# Designing a minibinder for the cysteine site of CheD

A cysteine sits at the start of a strand, just past a glycine and a serine, with hydrophobic side chains and charged loops around it. This is our site on a probable chemoreceptor glutamine deamidase, CheD, from an unclassified Nitrospirota bacterium. All structures and binding effects here are model predictions, and experiments could disagree.

Target sequence: MSNSETLQEVYTGEVRSTRRATLVSNAIGSCIAVMMIDEFRQTGGIAHVMLPGSAERAQQDCPFRYAENAIEELIRQMKDLGSRQSDLVAVLAGGGNVLRRPDDTICSMNIGSVLAGLERRRVPVAASSLGGMQRRKVRLDLSTRRVFHTLGDGCEEVLWQAVL

Starting minibinder, 72 residues: NKELAEQVLKYLQAFFEFAAKNGISVEIILTSDGGKELKLDSNSDDFYDDLEEFIKSGGLSDEELEELAEVF

Co-folded model of the target and the binder:
């Protein structure tokens, strides 16, 4: 099995999955990076969610900005790569109130919507780095099935690692 | 960079439209390196036109646009 050393970025409102790449999201404020990993197969993906809930008719140009649409698409892509939904776990990062506004609730609504969407689809959350007031970066390394995060200006740290 | 500016406009539009729809009041102040300032308010009808004009007139550098995108 060959692994790609190519680094692919998942931007806001995008959903990507792979068997061979390293996936990153380098600019996460109030958004949620939903990282989905197969516990047994070497497959994984990232959905970079911007807004809670579902896209309405007017927003169908960019449906994956919305938590429900993005999670559904990520699961679909993982299954297309051969995963079973029952083998998937999620690792979450984001939902920071980086504008530091006491009346800005969108970051907490994103957290709630993503958690509820994953729960309804029976995808457990294995680890999370959510909330606070700092930006994040994430890296999903499928060669080692590890998830890393960087909080603010801090050092990159392991957020989650597969047992196997 | 016109592609970056368009991307930032789309992010801000989506964010403020969601805020307005849900009764969430959001105000952001953009300040350029040149000292120009724009106040954005989710309750303003002119929000998108004002923002578009500010960005197209060179109000934010590419570095400032990248930093603004990181808020989301």

The binder's first helix lies across the target's Met50, Leu51, Pro52 and Ile106. A loop and strand pass the target's Arg101, and the binder's tail hydrogen-bonds to the backbone of Gly29, Ser30 and Cys31. Each candidate is built on the current lead, the best design so far, and compared with it. Swaps always refer to binder residues.

## The loop after the first helix

Changing Ser25 to Leu leaves predicted affinity about the same. This loop serine only grazes the target's Arg101 and Asp103, and leucine brushes Asp103 alone, finding no hydrophobic partner.

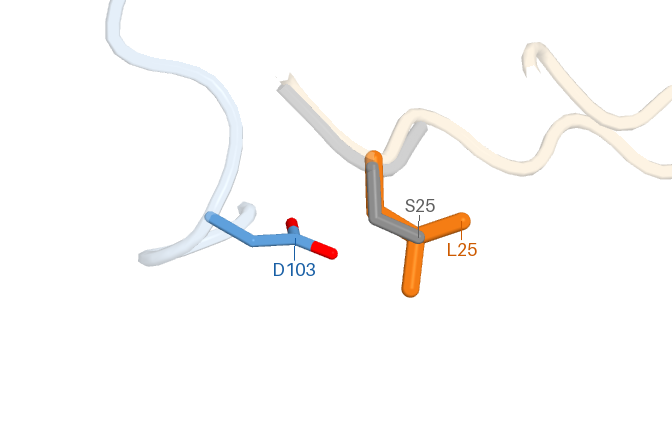
Ser25 to Leu beside the target's Asp103, with the old side chain gray, the new one orange and target residues blue. These views use one predicted model apiece and draw its polar contacts as dashes; the description keeps to bonds found in a majority of the models.

Ser25 to Thr is also expected to make little difference. Threonine keeps the hydroxyl and adds a methyl, but it too just skims Asp103. The starting design remains the current lead.

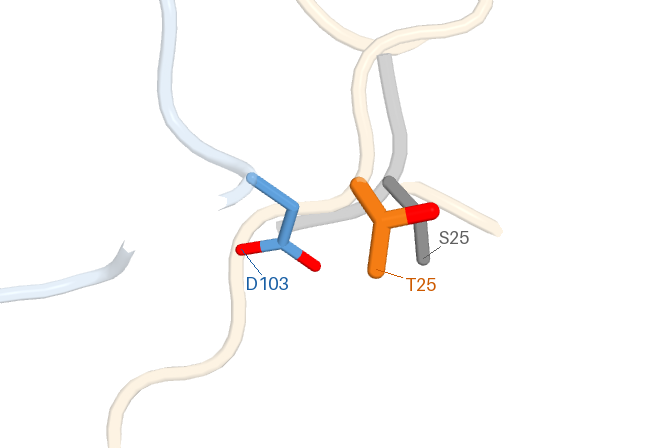
Ser25 to Thr near the target's Asp103.

## The tail and the surrounding surface

Combining Ile24 to Leu, Val26 to Gln, Val71 to Ile and Phe72 to Gln lowers predicted affinity sharply. The two loop residues had only light contacts, whereas Val71 and Phe72 supplied backbone hydrogen bonds and packed against the target's Leu99 and Met50, respectively. The candidate has no reliable pose. Disturbing the tail is a plausible cause, though no single swap can be blamed.

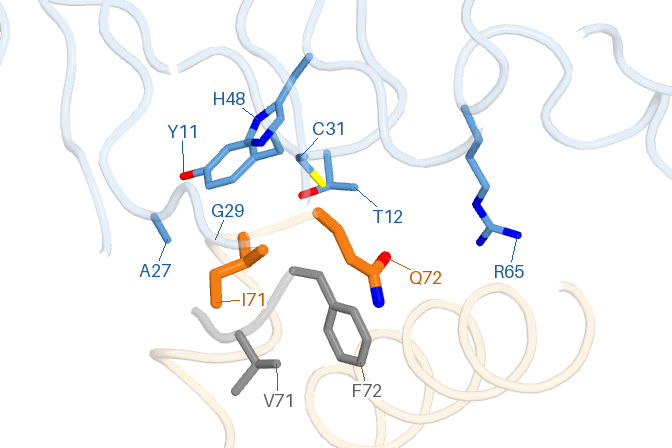
Phe72 to Gln and Val71 to Ile, laid onto the earlier pose near the target's Gly29, Cys31 and His48.

Phe18 to Met, Lys21 to Gln, Glu70 to Ile and Phe72 to Met are together expected to hurt badly. They remove the ring resting on the target's Leu51, Pro52, Ile106 and Met109, the charges pairing with its Glu56 and Arg135, and the ring on its Met50. With helix and tail both altered, the binder cannot be placed with confidence.

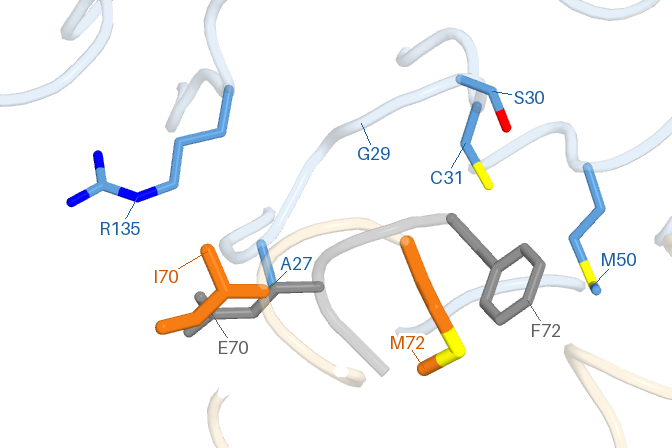
Phe72 to Met and Glu70 to Ile near the target's Cys31, Met50 and Arg135.

With Tyr11 to Met, predicted affinity holds steady. Like the tyrosine, this first-helix methionine packs on the target's Thr12, and it also reaches Met50. The binder's Ala14 and Phe72 lose their own packing on Met50, so the gain may be cancelled out.

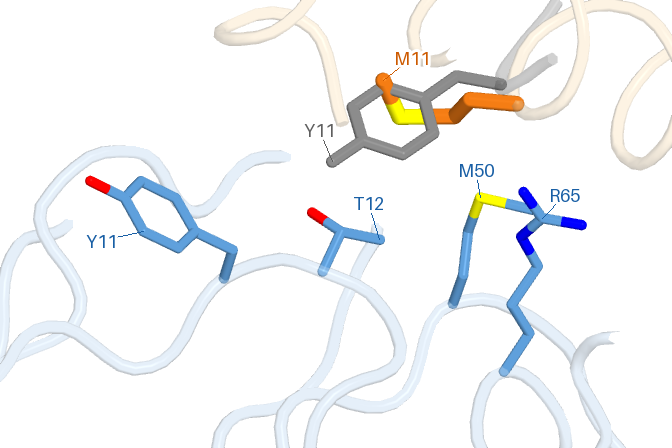
Tyr11 to Met among the target's Tyr11, Thr12, Met50 and Arg65.

The next candidate carries Ser25 to Asp, Glu27 to Gln, Ile28 to Phe and Phe72 to Tyr, and its predicted affinity is far lower. It puts an acid near the target's Asp103, neutralizes the strand residue beside Arg101, and enlarges the side chains on Leu99 and Met50. No dependable pose emerges to distinguish these effects.

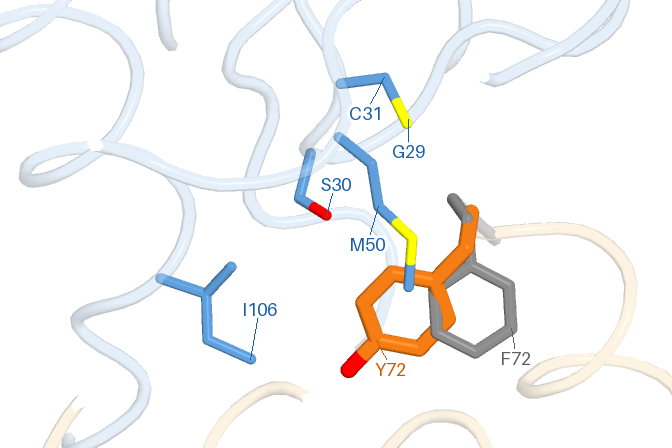
Phe72 to Tyr near the target's Gly29, Ser30, Cys31 and Met50.

Phe72 to Tyr by itself decreases predicted affinity. One added hydroxyl is enough to make the pose uncertain. The phenylalanine packs on the target's Met50 while its backbone bonds to Gly29, Ser30 and Cys31, so this spot may need a ring of just that size with no polar tip.

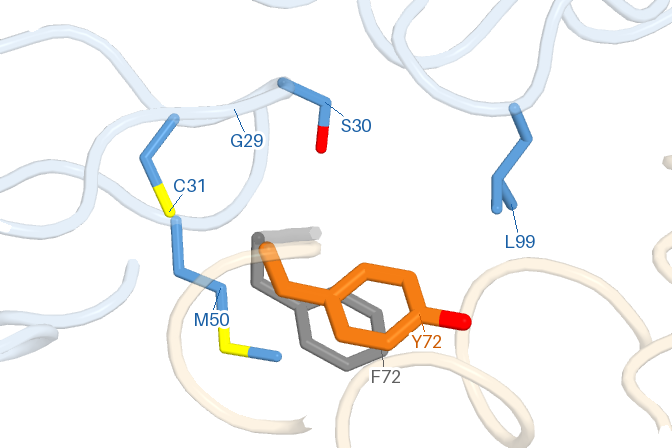
Phe72 to Tyr with the target's Cys31, Met50 and Leu99.

## The strand and the hydrophobic contacts

For Glu27 to Gln alone, predicted affinity is essentially unchanged. The strand's backbone hydrogen bond to the target's Arg101 fades to a light touch, apparently at little cost. The current lead keeps its glutamate.

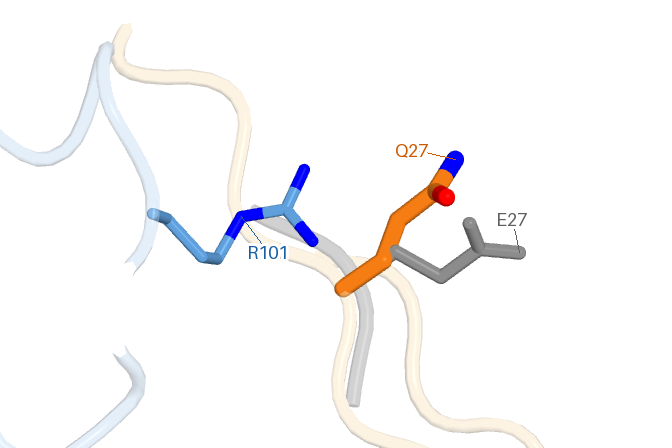
Glu27 to Gln beside the target's Arg101.

Predicted affinity decreases steeply when Tyr11 to Ser, Phe18 to Leu, Val71 to Ser and Phe72 to Met come together. These swaps shrink or remove rings from the side chains covering the target's Thr12, the Leu51 patch, Leu99 and Met50. Losing so much hydrophobic surface could explain why the pose becomes unreliable.

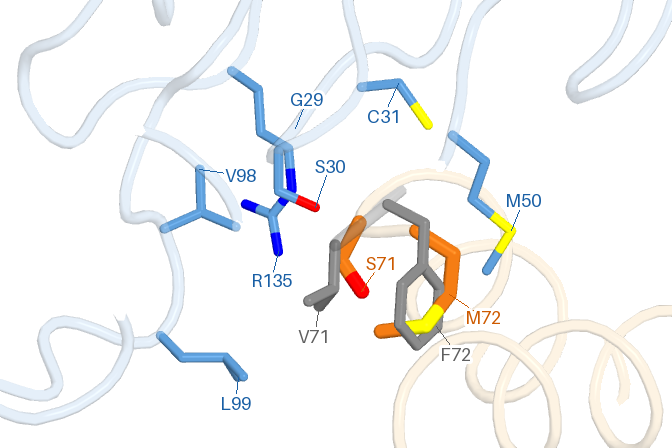
Phe72 to Met and Val71 to Ser, laid onto the earlier pose near the target's Ser30, Met50 and Leu99.

Ala19 to Met is expected to neither help nor hurt. The longer side chain turns the first helix's glancing contact with the target's Ile106 into real packing, but the binder's Ile28 comes off Leu99. It looks like an even trade.

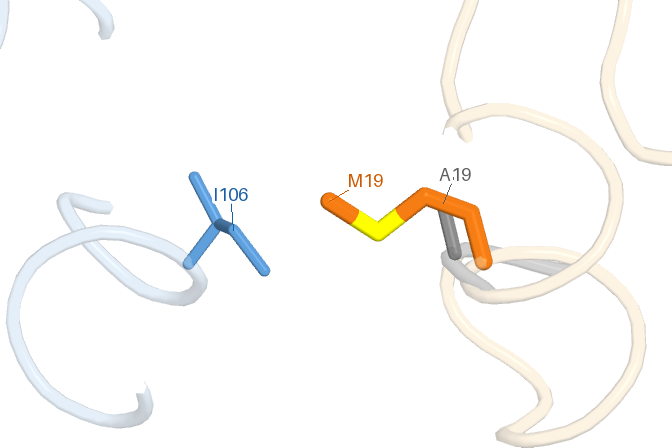
Ala19 to Met next to the target's Ile106.

Phe15 to Asp is expected to hurt. The ring packs on the target's Ile106, and with aspartate there the pose is in doubt. A short, charged side chain is probably a poor cover for this greasy surface, especially with the target's acidic Asp104 nearby.

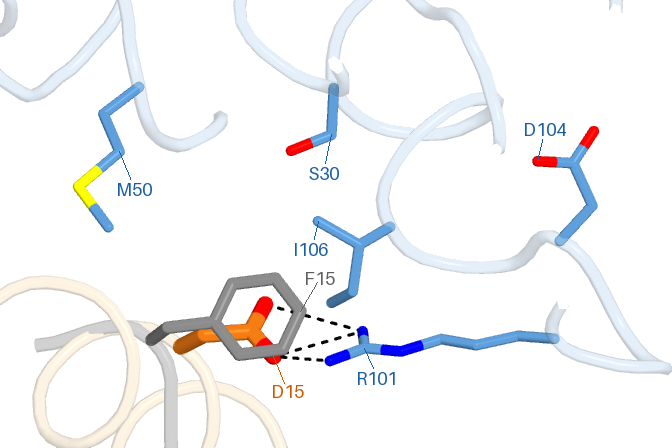
Phe15 to Asp near the target's Met50, Asp104 and Ile106.

## The charged rim

Ser25 to Phe hardly moves predicted affinity. Even a large ring merely brushes the target's Arg101, which suggests that this loop position lies outside the working interface.

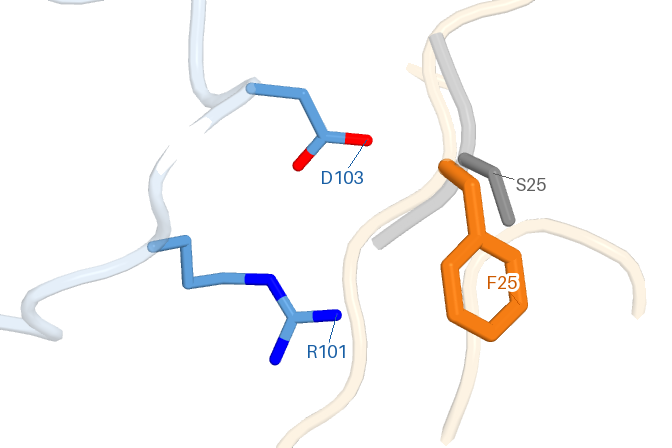
Ser25 to Phe near the target's Arg101 and Asp103.

Shortening Glu70 to Asp gives much the same predicted affinity. The tail loses its salt bridge and packing with the target's Arg135 and a backbone hydrogen bond to Gly29, leaving faint contacts with the target's Ala27, Ile28 and Gly29. These interactions seem to count for less than their appearance suggests.

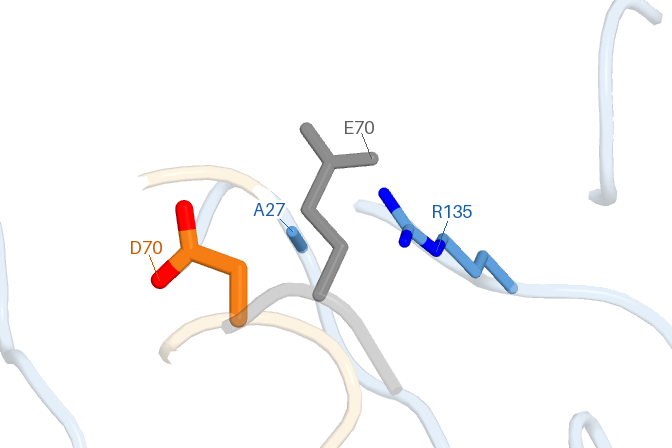
Glu70 to Asp with the target's Ala27 and Arg135.

## The first helix and its neighbors

With Phe18 to Ile, predicted affinity is much lower. The phenylalanine spans the target's Leu51, Pro52, Ile106 and Met109, while isoleucine yields no trustworthy pose. Hydrophobicity alone seems insufficient: a short, branched side chain probably cannot bridge this patch as a flat ring does.

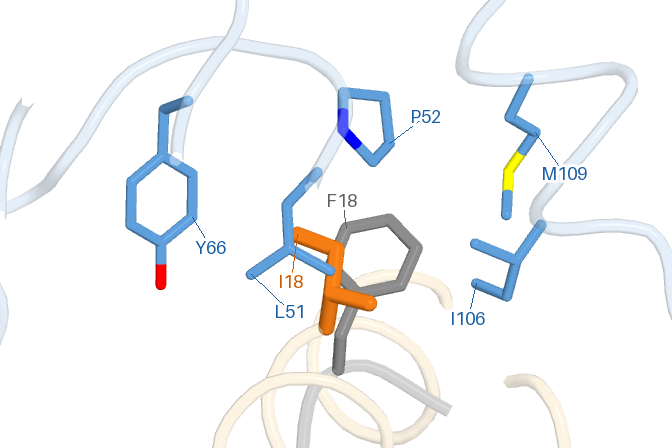
Phe18 to Ile among the target's Leu51, Pro52, Ile106 and Met109.

Lys21 to Arg increases predicted affinity greatly. The lysine's salt bridge with the target's Glu56 gives way to a slight contact, and the binder's Ile24 now packs on Met109. The helix end may settle better, but the contacts do not fully explain so large a gain. This candidate becomes the current lead.

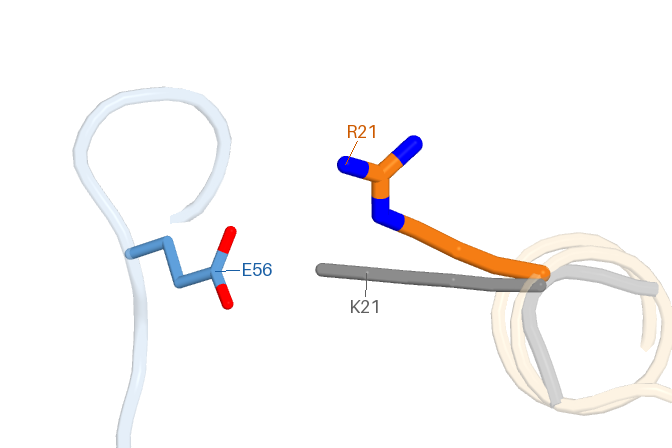
Lys21 to Arg beside the target's Glu56.

Adding Gln7 to Arg, Phe15 to Tyr, Phe18 to Tyr and Ser25 to Leu is expected to help. Arg7 packs on the target's Tyr11, which glutamine only grazed. The binder's Tyr15 stays on Met50 and Ile106 and adds packing and a hydrogen bond with Asp104. Its Tyr18 keeps the old patch and reaches the target's Tyr66, to which Arg21 now hydrogen-bonds. Leu25 remains peripheral.

Tyrosine plausibly suits a hydrophobic patch with a polar border, though the credit belongs to the group. All four swaps join the current lead.

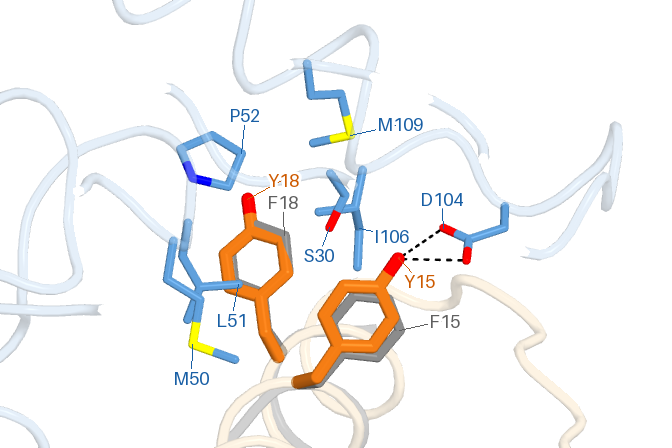
Phe18 to Tyr and Phe15 to Tyr against the target's Met50, Leu51, Pro52, Asp104, Ile106 and Met109.

Ile24 to Arg lowers predicted affinity by a wide margin. The loop trades its packing on the target's Ile106 and Met109 for a hydrogen bond to Thr105. The binder's Arg21 gains a hydrogen bond to Gln59, but Tyr15 loses its packing on Met50 and Asp104, and Tyr18 leaves Tyr66. The new polar contacts apparently cannot repay the lost packing, and the current lead keeps Ile24.

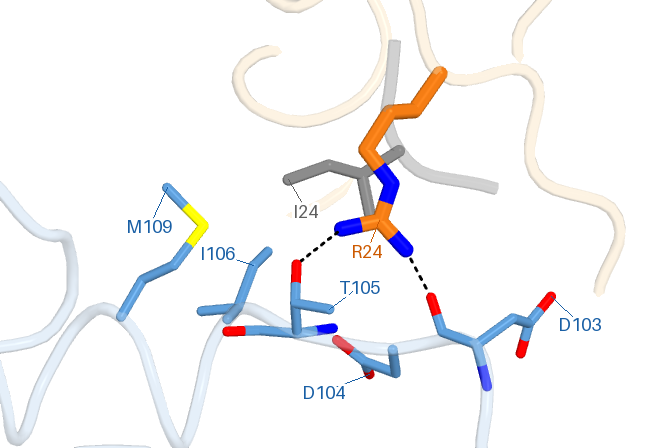
Ile24 to Arg near the target's Thr105, Ile106 and Met109.

Returning to Glu27 to Gln, now on the current lead, gives higher predicted affinity. The glutamate here forms a salt bridge and a backbone hydrogen bond with the target's Arg101, and glutamine keeps only the backbone bond. The contacts leave the gain unexplained. The swap is kept, and its neutral result on the starting design shows how much context can matter.

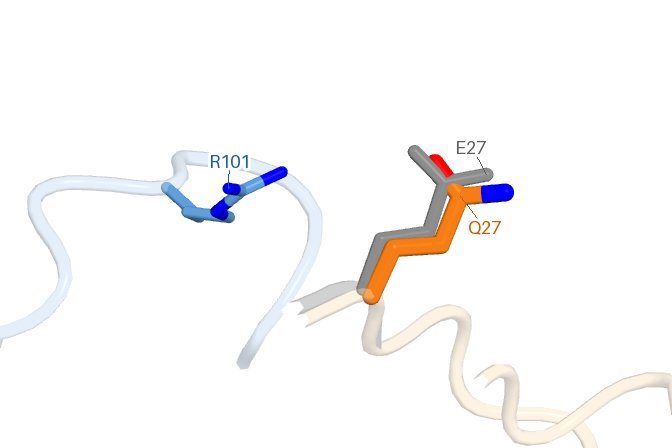
Glu27 to Gln with the target's Arg101.

## What this target wants

That candidate is the best overall, with a confidently modelled interface and far higher predicted affinity than the start. It carries Gln7 to Arg, Phe15 to Tyr, Phe18 to Tyr, Lys21 to Arg, Ser25 to Leu and Glu27 to Gln.

Final sequence: NKELAERVLKYLQAYFEYAARNGILVQIILTSDGGKELKLDSNSDDFYDDLEEFIKSGGLSDEELEELAEVF

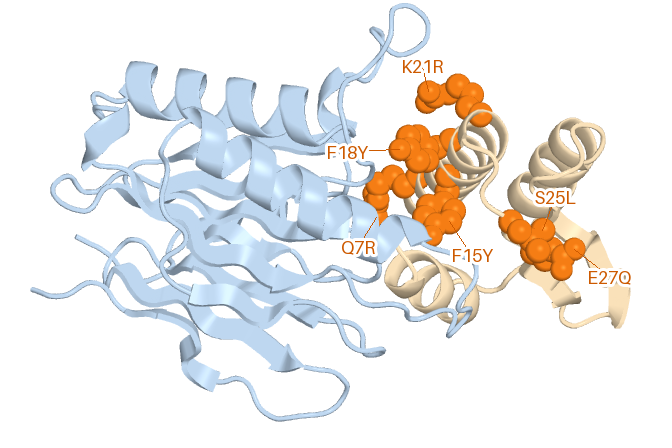
The final complex, with the target pale blue, the binder pale orange and side chains that differ from the start as orange spheres.

The predictions favor aromatic rings at binder positions 15 and 18, covering the target's surface from Met50 and Pro52 to Ile106 and Met109. The best design uses tyrosine at both, with hydrophobic Ile24 beside them. They also favor keeping Phe72 on Met50, with the tail's backbone bonded to Gly29, Ser30 and Cys31.

At the rim, arginine is preferred to lysine at binder position 21, and glutamine to glutamate at 27 once the other swaps are present. Position 25 accepts varied side chains, and salt bridges are a poor guide to predicted affinity here. The swaps to avoid are a charge at 15 or 24, isoleucine in place of the ring at 18, and a hydroxyl on the ring at 72.